Tuning a nanobody against a cyanobacterial helix-turn-helix protein

The starting design is a nanobody (VHH) of 125 residues that sits against helices and loops of a helix-turn-helix domain protein from Cyanophyceae. Nothing here has been tested at the bench, so all structures and effects on binding are a model's predictions.

Target sequence, possibly one domain of the full protein: MNNKGHTSSDTTFGQRIQAQRVKKGHSQRSLAQLVGVHHTYLSKLENNSSAYPPKVAVIRQLAQHLKLDATELSYLAGRIPPEDAKVVAELAKLYQKKLPVLLRALKNKRLVGKILKEL

Starting nanobody: QVQLQESGGGLVQPGGSLRLSCAASGFTISINAMGWFRQAPGKEREFVAASSSAGSSTNYADSVKGRFTISTDNAKNTVYLQMNSLNSGDTAVYYCAARRLFPGYISEAEEYAYWGQGTQVTVSS

Here is the predicted structure of the unmutated complex.
């Protein structure tokens, strides 16, 4: 029940950053200062009440100070990291008209499960 | 089977440098997460550095930030820890650790499923 750090896949972006902020002993104001944002914005992020995902730079600073994986945190916030956007562009050049089919196929959880087991 | 083999430890004077290596087999480092932890005698294992996304996502313990650099060589399936400006507080056994996909909490040893045997780093004058 108290082991919140175990279930990262079910945590929202706001819940993840709030839990880690408290664990690391930061107030909202102190973490906001470290990240370079206003504390009311951080409060909105923690409560999932911001209209838009934070900028990449903010996500990276949060990950740095909270000891979270920046790539996972980006996806949790609803952003594709720039490095993965570059991979998608490279795949588009490689596969062209096949890429939309491949992307739609990846929506199949059973198929994705099989692929991940082979990696 | 996944195997992690650390190397590069040794004795070094304060202010010196070492580069640790961790060769992985049965495990592709470019699509997974790699970390370095260390344990001094009588102390708990502590986080040092982590890398995922083929080195594009990195993080460091506050005590080593600016002095240590984690990097990867995907062709050799090897992760490195460059340690500069070493001091006596860096004396420990250094462990390479790994997990599949991304860790949520990169500094928590429990997030990592695979561990090397460790390599000793000793900083003394």
């Amino acid at each position: 029940m108290n082991n919140k750090g175990h279930t990262s896949s079910d945590t929202t972006f706001g819940q993840r950053i709030q839990a880690q902020r408290v664990k690391k002993g930061h107030s909202q104001r102190s973490l906001a200062q470290l990240v370079g944002v206003h504390h009311t914005y951080l409060s909105k992020l923690e409560n999932n009440s911001s209209a838009y995902p934070p900028k990449v730079a903010v996500i990276r600073q949060l990950a740095q100070h909270l000891k979270l994986d920046a790539t996972e945190l980006s996806y949790l916030a609803g952003r594709i990291p720039p490095e993965d956007a570059k991979v998608v562009a490279e795949l588009a050049k490689l596969y062209q008209k096949k890429l939309p089919v491949l992307l739609r196929a990846l929506k199949n959880k059973r198929l994705v499960g099989k692929i991940l087991k082979e990696l | 089977q996944v195997q992690l083999q650390e190397s590069g430890g040794g004795l070094v004077q304060p202010g010196g440098s070492l580069r640790l290596s961790c060769a992985a087999s049965g495990f592709t480092i470019s699509i997974n997460a790699m970390g370095w932890f260390r344990q001094a005698p009588g102390k708990e294992r502590e986080f040092v550095a982590a890398s995922s996304s083929a080195g594009s996502s990195t993080n460091y313990a506050d005590s080593v930030k600016g002095r240590f650099t984690i990097s990867t060589d995907n062709a050799k399936n090897t992760v490195y820890l460059q340690m500069n400006s070493l001091n006596s507080g860096d004396t420990a056994v250094y462990y390479c650790a790994a997990r599949r996909l991304f860790p949520g909490y990169i500094s928590e040893a429990e997030e990592y499923a695979y561990w090397g045997q460790g390599t000793q780093v000793t900083v003394s004058s």

Residues are numbered sequentially along each chain, without an antibody numbering scheme. The binder's third hypervariable loop, CDR3, lies along the target stretch from K67 to E72. Binder F102, P103 and I106 rest on that stretch, while Y105 reaches target R16, Q20 and L68, and binder E108 forms a salt bridge with target K23. CDR2 and the adjoining framework add polar contacts, including those from binder N59, Y60 and D62 to target K67. The target's final residue, L119, meets binder I31 of CDR1 and R100 of CDR3.

Each variant carries one or more swaps in the binder and is compared with the template, the best design so far.

1. The first variant swaps T to D at position 58 in CDR2, along with F to L at position 102 and G to S at position 104 in CDR3. Predicted affinity increases. T58 only grazes target Q64, whereas D58 hydrogen bonds to it through the binder backbone. L102 keeps phenylalanine's packing against target T71 and E72 but gives up D69. Position 104 trades a backbone hydrogen bond to target E72 for one with the backbone of D69. Nearby, binder A54 settles on target T71, and binder S52 and S53 lose their hydrogen bonds. This comparison cannot divide the credit among the swaps, and all three pass into the new template.

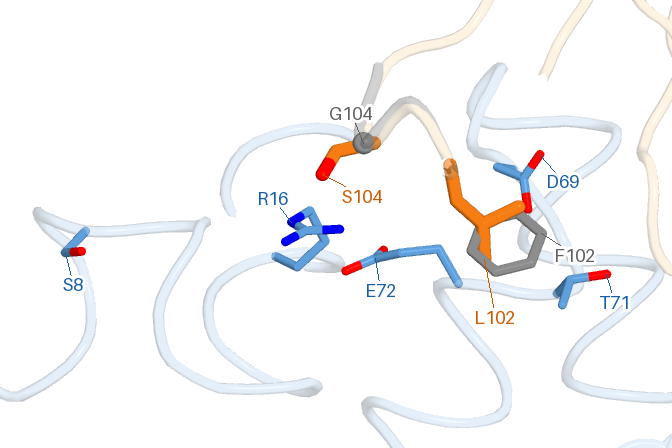
The swaps G to S at position 104 and F to L at position 102 are shown near target D69, T71 and E72, with old side chains in gray, new ones in orange and target residues in blue. Each close-up shows one of several predicted models, with close polar atoms joined by dashes; the text goes by what most predictions agree on, which may be fewer bonds.

2. Swapping S to L at position 57 in CDR2 leaves predicted binding essentially unchanged. In the template, the serine just brushes target Q64, and the longer leucine reaches target R60. The added packing brings no clear benefit, so serine stays.

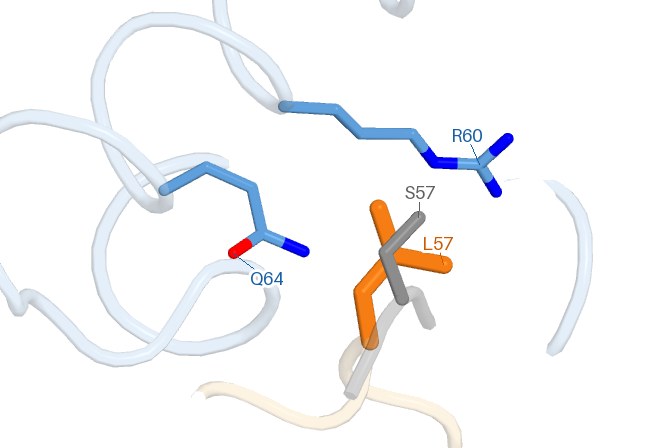
The S to L swap at position 57 is shown with target R60 and Q64.

3. Changing E to R at position 108 in CDR3 is predicted to be severely damaging. Glutamate pairs with target K23, and with arginine the model finds no reliable placement for the binder. A likely reason is that the swap turns an attraction into a repulsion between positive charges. The template keeps E108.

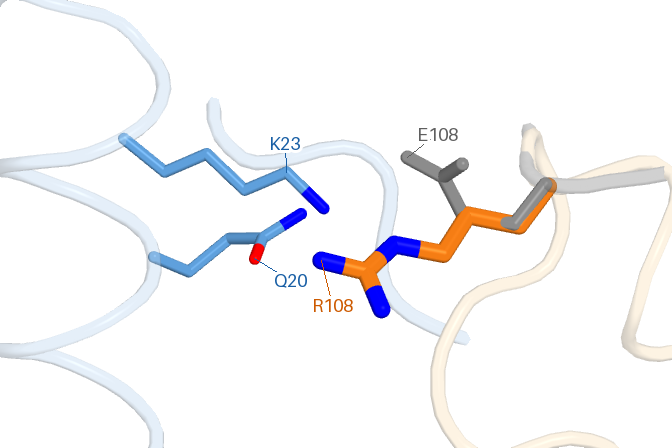
The E to R swap at position 108 is laid onto the template's pose beside target Q20 and K23.

4. This variant combines S to Q at position 57, Y to R at position 105 and E to Y at position 108. It comes out far behind in the prediction. The complex is too uncertain for new contacts to be read. Chemically, tyrosine cannot replace the salt bridge to target K23, and arginine puts a positive charge where binder Y105 lies against target R16. Either could hurt, but the three effects cannot be separated, and none of the swaps is kept.

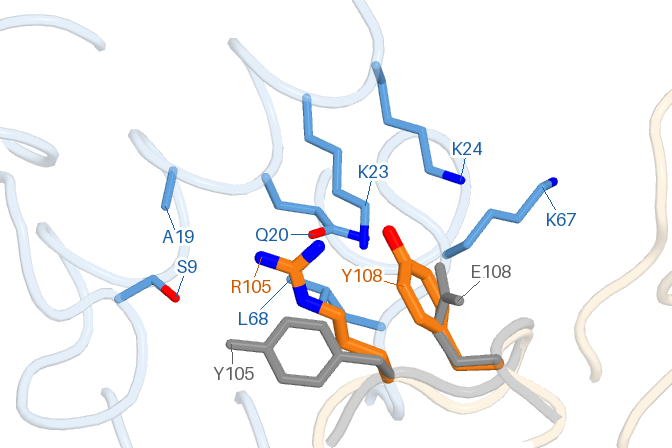
The swaps Y to R at position 105 and E to Y at position 108 are overlaid on the template's pose near target Q20, K23, K24 and L68.

5. An S to Y swap at position 57 is predicted to be tolerated, with no real gain. The ring rests on target R60 and A70, where serine has only a glancing contact with Q64. Since leucine behaves similarly, extra packing here seems to matter little. The template stays as it is.

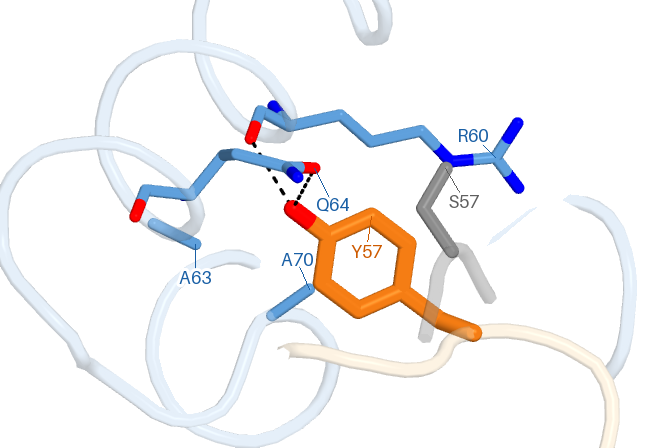
The S to Y swap at position 57 appears among target R60, A63, Q64 and A70.

6. With S to Y at position 104, predicted affinity holds about level. The backbone hydrogen bond with target D69 survives, and the ring adds packing against target S8, R16 and E72. There appears to be room for a large side chain but little reward for it, and serine is retained.

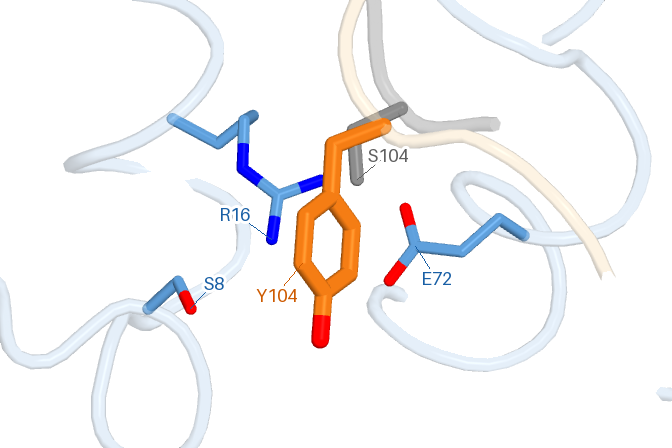
The S to Y swap at position 104 is drawn with target S8, R16 and E72.

7. Swapping S to G at position 104 restores the starting residue, and predicted binding is reduced. The contacts do not explain this: glycine keeps the bond to target D69 and adds one to E72, while binder S56 and L102 also gain contacts. One inference fits serine, tyrosine and glycine alike. Glycine leaves the loop more flexible, so ordering it against the target may cost more. The serine stays, and this reversal suggests that it contributes to the first variant's gain.

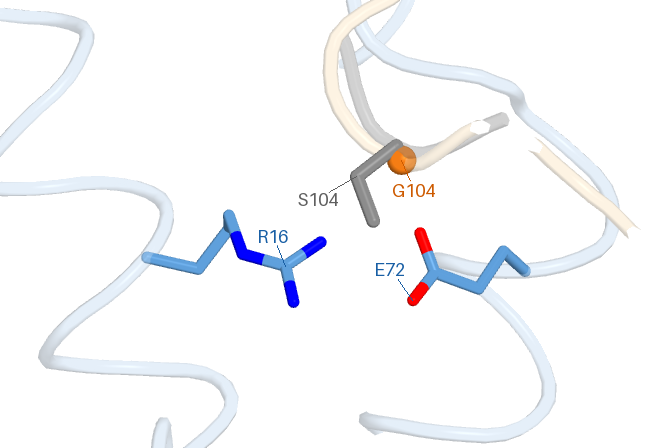
The S to G swap at position 104 is shown beside target R16 and E72.

8. Three swaps come together: S to V at position 52, N to D at position 59 and P to V at position 103. Predicted affinity decreases. Binder N59 hydrogen bonds to the backbone of target A63 and Q64. Aspartate, which lacks the amide's donor group, loses those bonds and forms a salt bridge with target K67, while binder D62 loses its own bridge to that lysine. Both valines merely skim target D69, on which the proline rests. Binder S53 gains hydrogen bonds, but A54 and L102 lose their packing on target T71. The losses seem to outweigh the gains, and the variant is dropped.

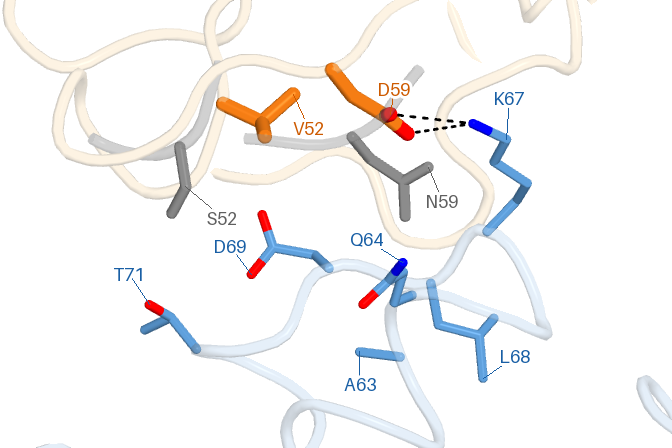
The swaps N to D at position 59 and S to V at position 52 are shown with target A63, Q64, K67, D69 and T71.

9. A variant with S to A at position 52, D to N at position 58 and P to L at position 103 comes out behind in the prediction. Position 52 remains marginal, and N58 preserves the backbone hydrogen bond to target Q64. Leucine loses proline's packing on target D69, and binder A54 leaves target T71, though binder S53, L101 and S104 gain contacts. Losing proline's fit and rigidity is a plausible cause, but it is not tested alone. The template is unchanged.

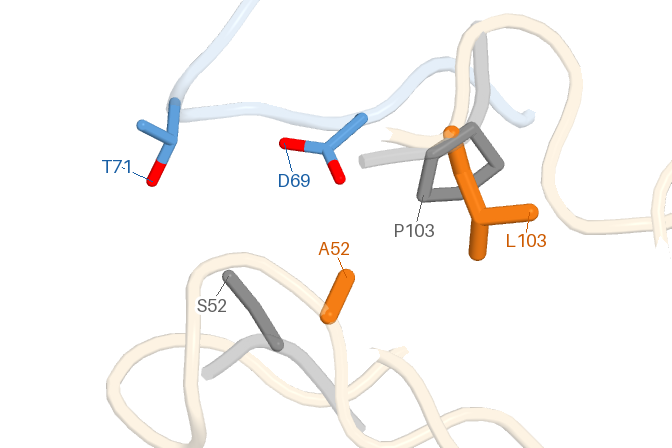
The swaps P to L at position 103 and S to A at position 52 appear with target D69 and T71.

10. On swapping L to K at position 102, predicted affinity decreases sharply. Lysine leaves target T71 and E72 to form a salt bridge with D69, and binder A54 and P103 lose their packing. A new charge pair need not pay for the nonpolar contact it displaces, especially as charged groups must shed water to meet. That may be the case here, and leucine remains.

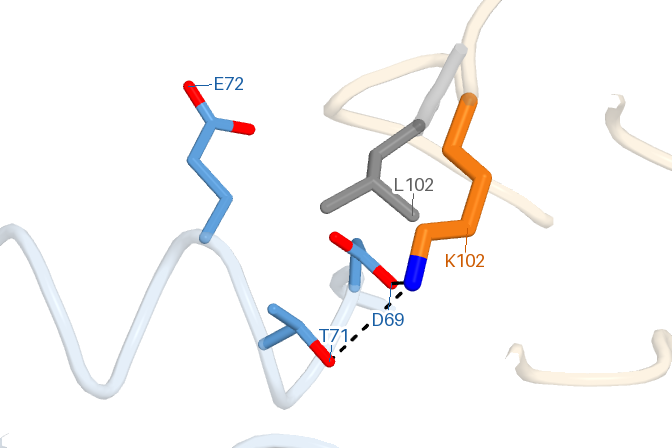
The L to K swap at position 102 is drawn with target D69, T71 and E72.

11. Together, S to T at position 56, P to L at position 103 and Y to V at position 105 are predicted to be highly damaging. T56 gains packing on target E83, and L103 contacts target E72 in place of D69. Valine still touches target Q20 and L68 but loses both the packing and the hydrogen bond that tyrosine makes with R16. Its shorter reach is a reasonable suspect, alongside the missing proline. All three swaps are discarded.

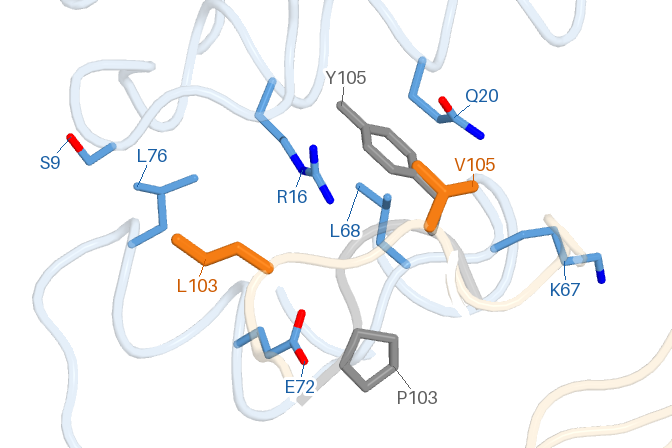
The swaps Y to V at position 105 and P to L at position 103 are shown near target R16, Q20, L68 and E72.

12. Within CDR2, this variant swaps S to T at position 52, G to R at position 55 and N to L at position 59. Predicted binding is greatly reduced, and no dependable pose emerges. S52 and G55 scarcely meet the target in the template, whereas N59 bonds to target A63, Q64 and K67. Leucine's side chain cannot hydrogen bond, which may explain the result, although replacing glycine could also strain the loop. The template stands.

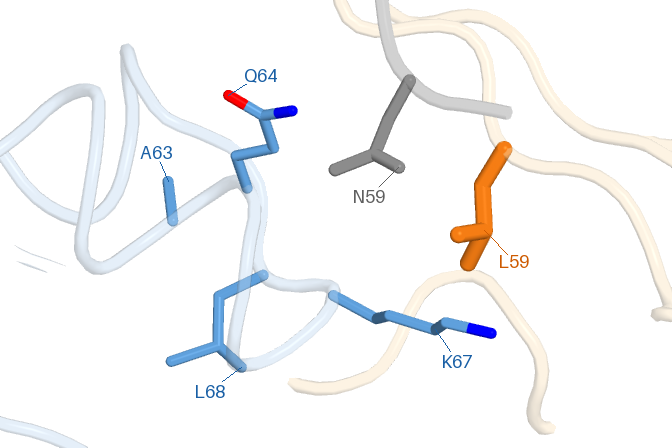
The N to L swap at position 59 is shown with target A63, Q64, K67 and L68.

13. Next come I to F at position 31, N to E at position 59 and S to W at position 107, one in each CDR. The variant falls far behind in the prediction. Each swap enlarges a residue already touching the target, at L119, around Q64 and at K67 respectively. Crowding is therefore possible, but the modelled complex is too uncertain to show it. Nothing is carried forward.

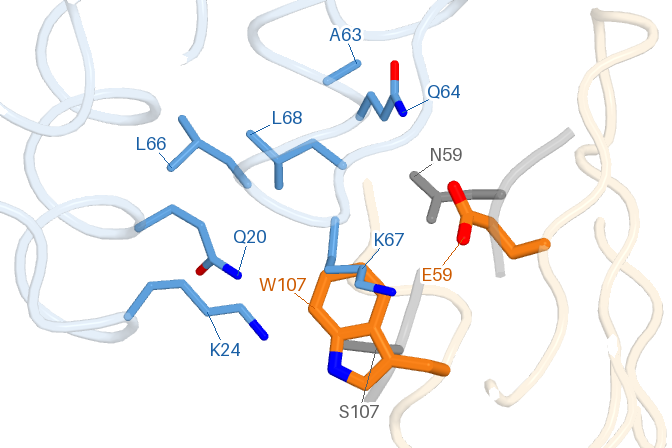
The swaps N to E at position 59 and S to W at position 107 appear near target K24, A63, Q64 and K67.

14. Alone, I to K at position 31 in CDR1 is predicted to be very damaging. Isoleucine makes a hydrophobic contact with target L119, and with lysine the binder cannot be placed with confidence. A charged side chain is probably a poor partner for that leucine, and the swap is rejected.

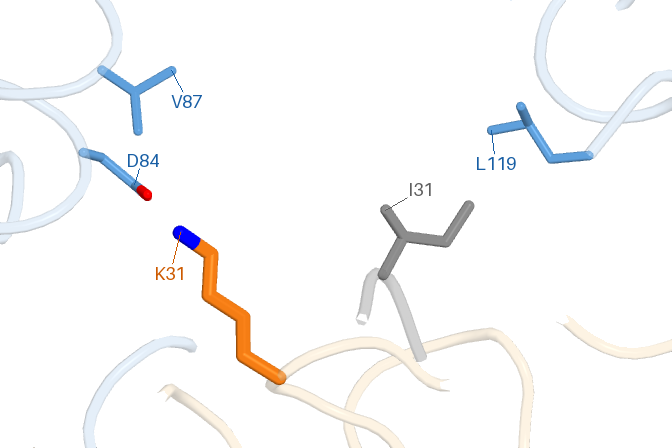
The I to K swap at position 31 is laid onto the template's pose near target D84, V87 and L119.

15. With I to P at position 31, predicted affinity decreases steeply. Again there is no trustworthy pose to inspect. Proline is uncharged, but it is shorter than isoleucine and constrains the backbone, so the contact with target L119 may also depend on reach and loop shape. Isoleucine stays.

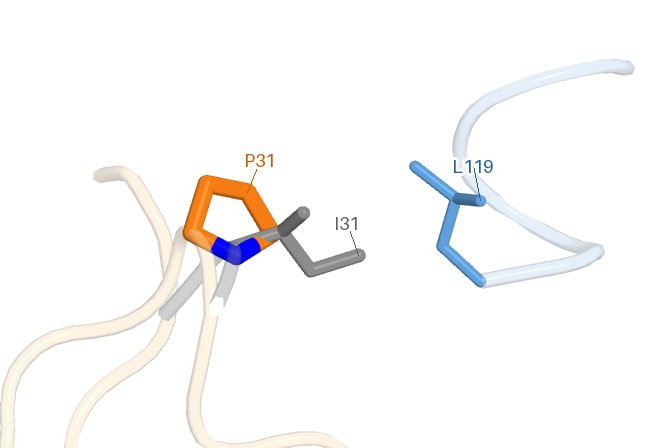
The I to P swap at position 31 is overlaid on the template's pose beside target L119.

16. Swapping S to D at position 107 in CDR3 is predicted to be advantageous. Aspartate keeps serine's packing on target K67 and adds a salt bridge with target K24, while binder A54 gains packing on target E83. Binder D107 and E108 now face neighbouring target lysines. The likely benefit is a matched charge added without giving up the existing contact. This variant becomes the template.

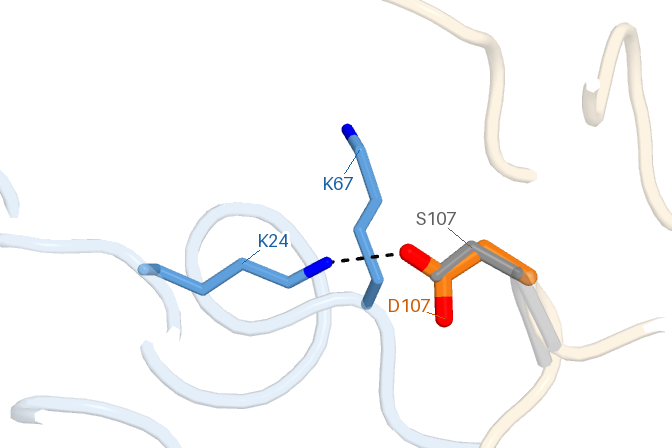
The S to D swap at position 107 is shown with target K24 and K67.

17. Combining I to K at position 31, N to T at position 59 and Y to Q at position 105 leaves predicted binding strongly reduced. K31 has no lasting contact to replace the one with target L119. T59 touches target Q64 and K67 without asparagine's hydrogen bonds, and binder D58 loses its bond too. Q105 keeps target Q20 and bonds to K23 but gives up H6, R16 and L68. Several parts of the interface seem to suffer at once, and the template is retained.

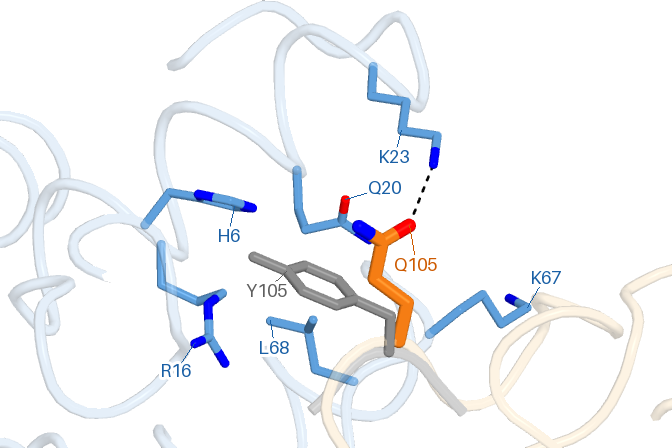
The Y to Q swap at position 105 is drawn among target H6, R16, Q20, K23 and L68.

18. In CDR3, R to K at position 99, Y to F at position 105 and I to F at position 106 together come out far behind in the prediction. Neither residue at position 99 has a steady target contact. F105 keeps most of tyrosine's packing but loses target H6 and the hydrogen bond to R16. F106 loses the backbone pairing with target K67 and the packing on D69. Binder A54, D58 and N59 also lose contacts, suggesting that these modest chemical changes shift the wider interface. No single swap can be blamed, and none is kept.

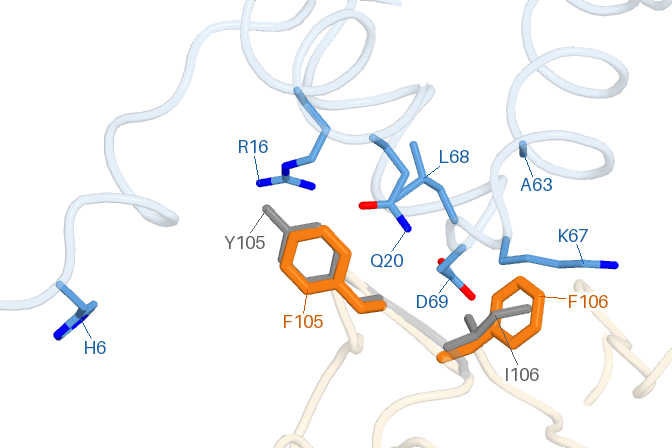
The swaps Y to F at position 105 and I to F at position 106 are shown with target H6, R16, Q20, K67, L68 and D69.

The best design overall is variant 16, which carries T to D at position 58, F to L at position 102, G to S at position 104 and S to D at position 107. It comes out far ahead of the starting design in the prediction, with a confidently modelled interface.

Final nanobody: QVQLQESGGGLVQPGGSLRLSCAASGFTISINAMGWFRQAPGKEREFVAASSSAGSSDNYADSVKGRFTISTDNAKNTVYLQMNSLNSGDTAVYYCAARRLLPSYIDEAEEYAYWGQGTQVTVSS

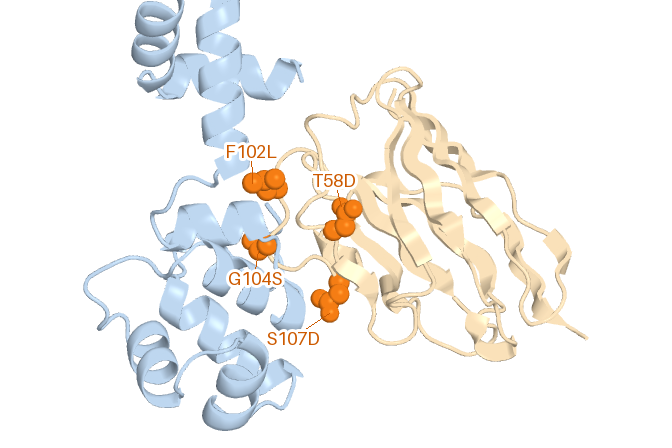
The whole final complex is shown with the target in pale blue, the binder in pale orange and the side chains that differ from the start as orange spheres.

Against this target, the predictions favor a binder whose CDR3 backbone pairs with target K67 and D69, and whose acidic residues meet the target's lysines: binder D62 with K67, D107 with K24 and E108 with K23. They favor hydrophobic side chains at binder positions 31 and 102, with isoleucine on target L119 and leucine on target T71 and E72. They also support keeping the binder's amide at N59, proline at P103, hydroxyl-bearing ring at Y105 and branched side chain at I106, though that evidence comes only from combined swaps. Binder position 104 does better with serine or tyrosine than with glycine, and position 57 accepts leucine or tyrosine without benefit. The changes to avoid are positive charge at binder positions 31, 102 and 108, proline at position 31, and new salt bridges made at the expense of existing packing or hydrogen bonds.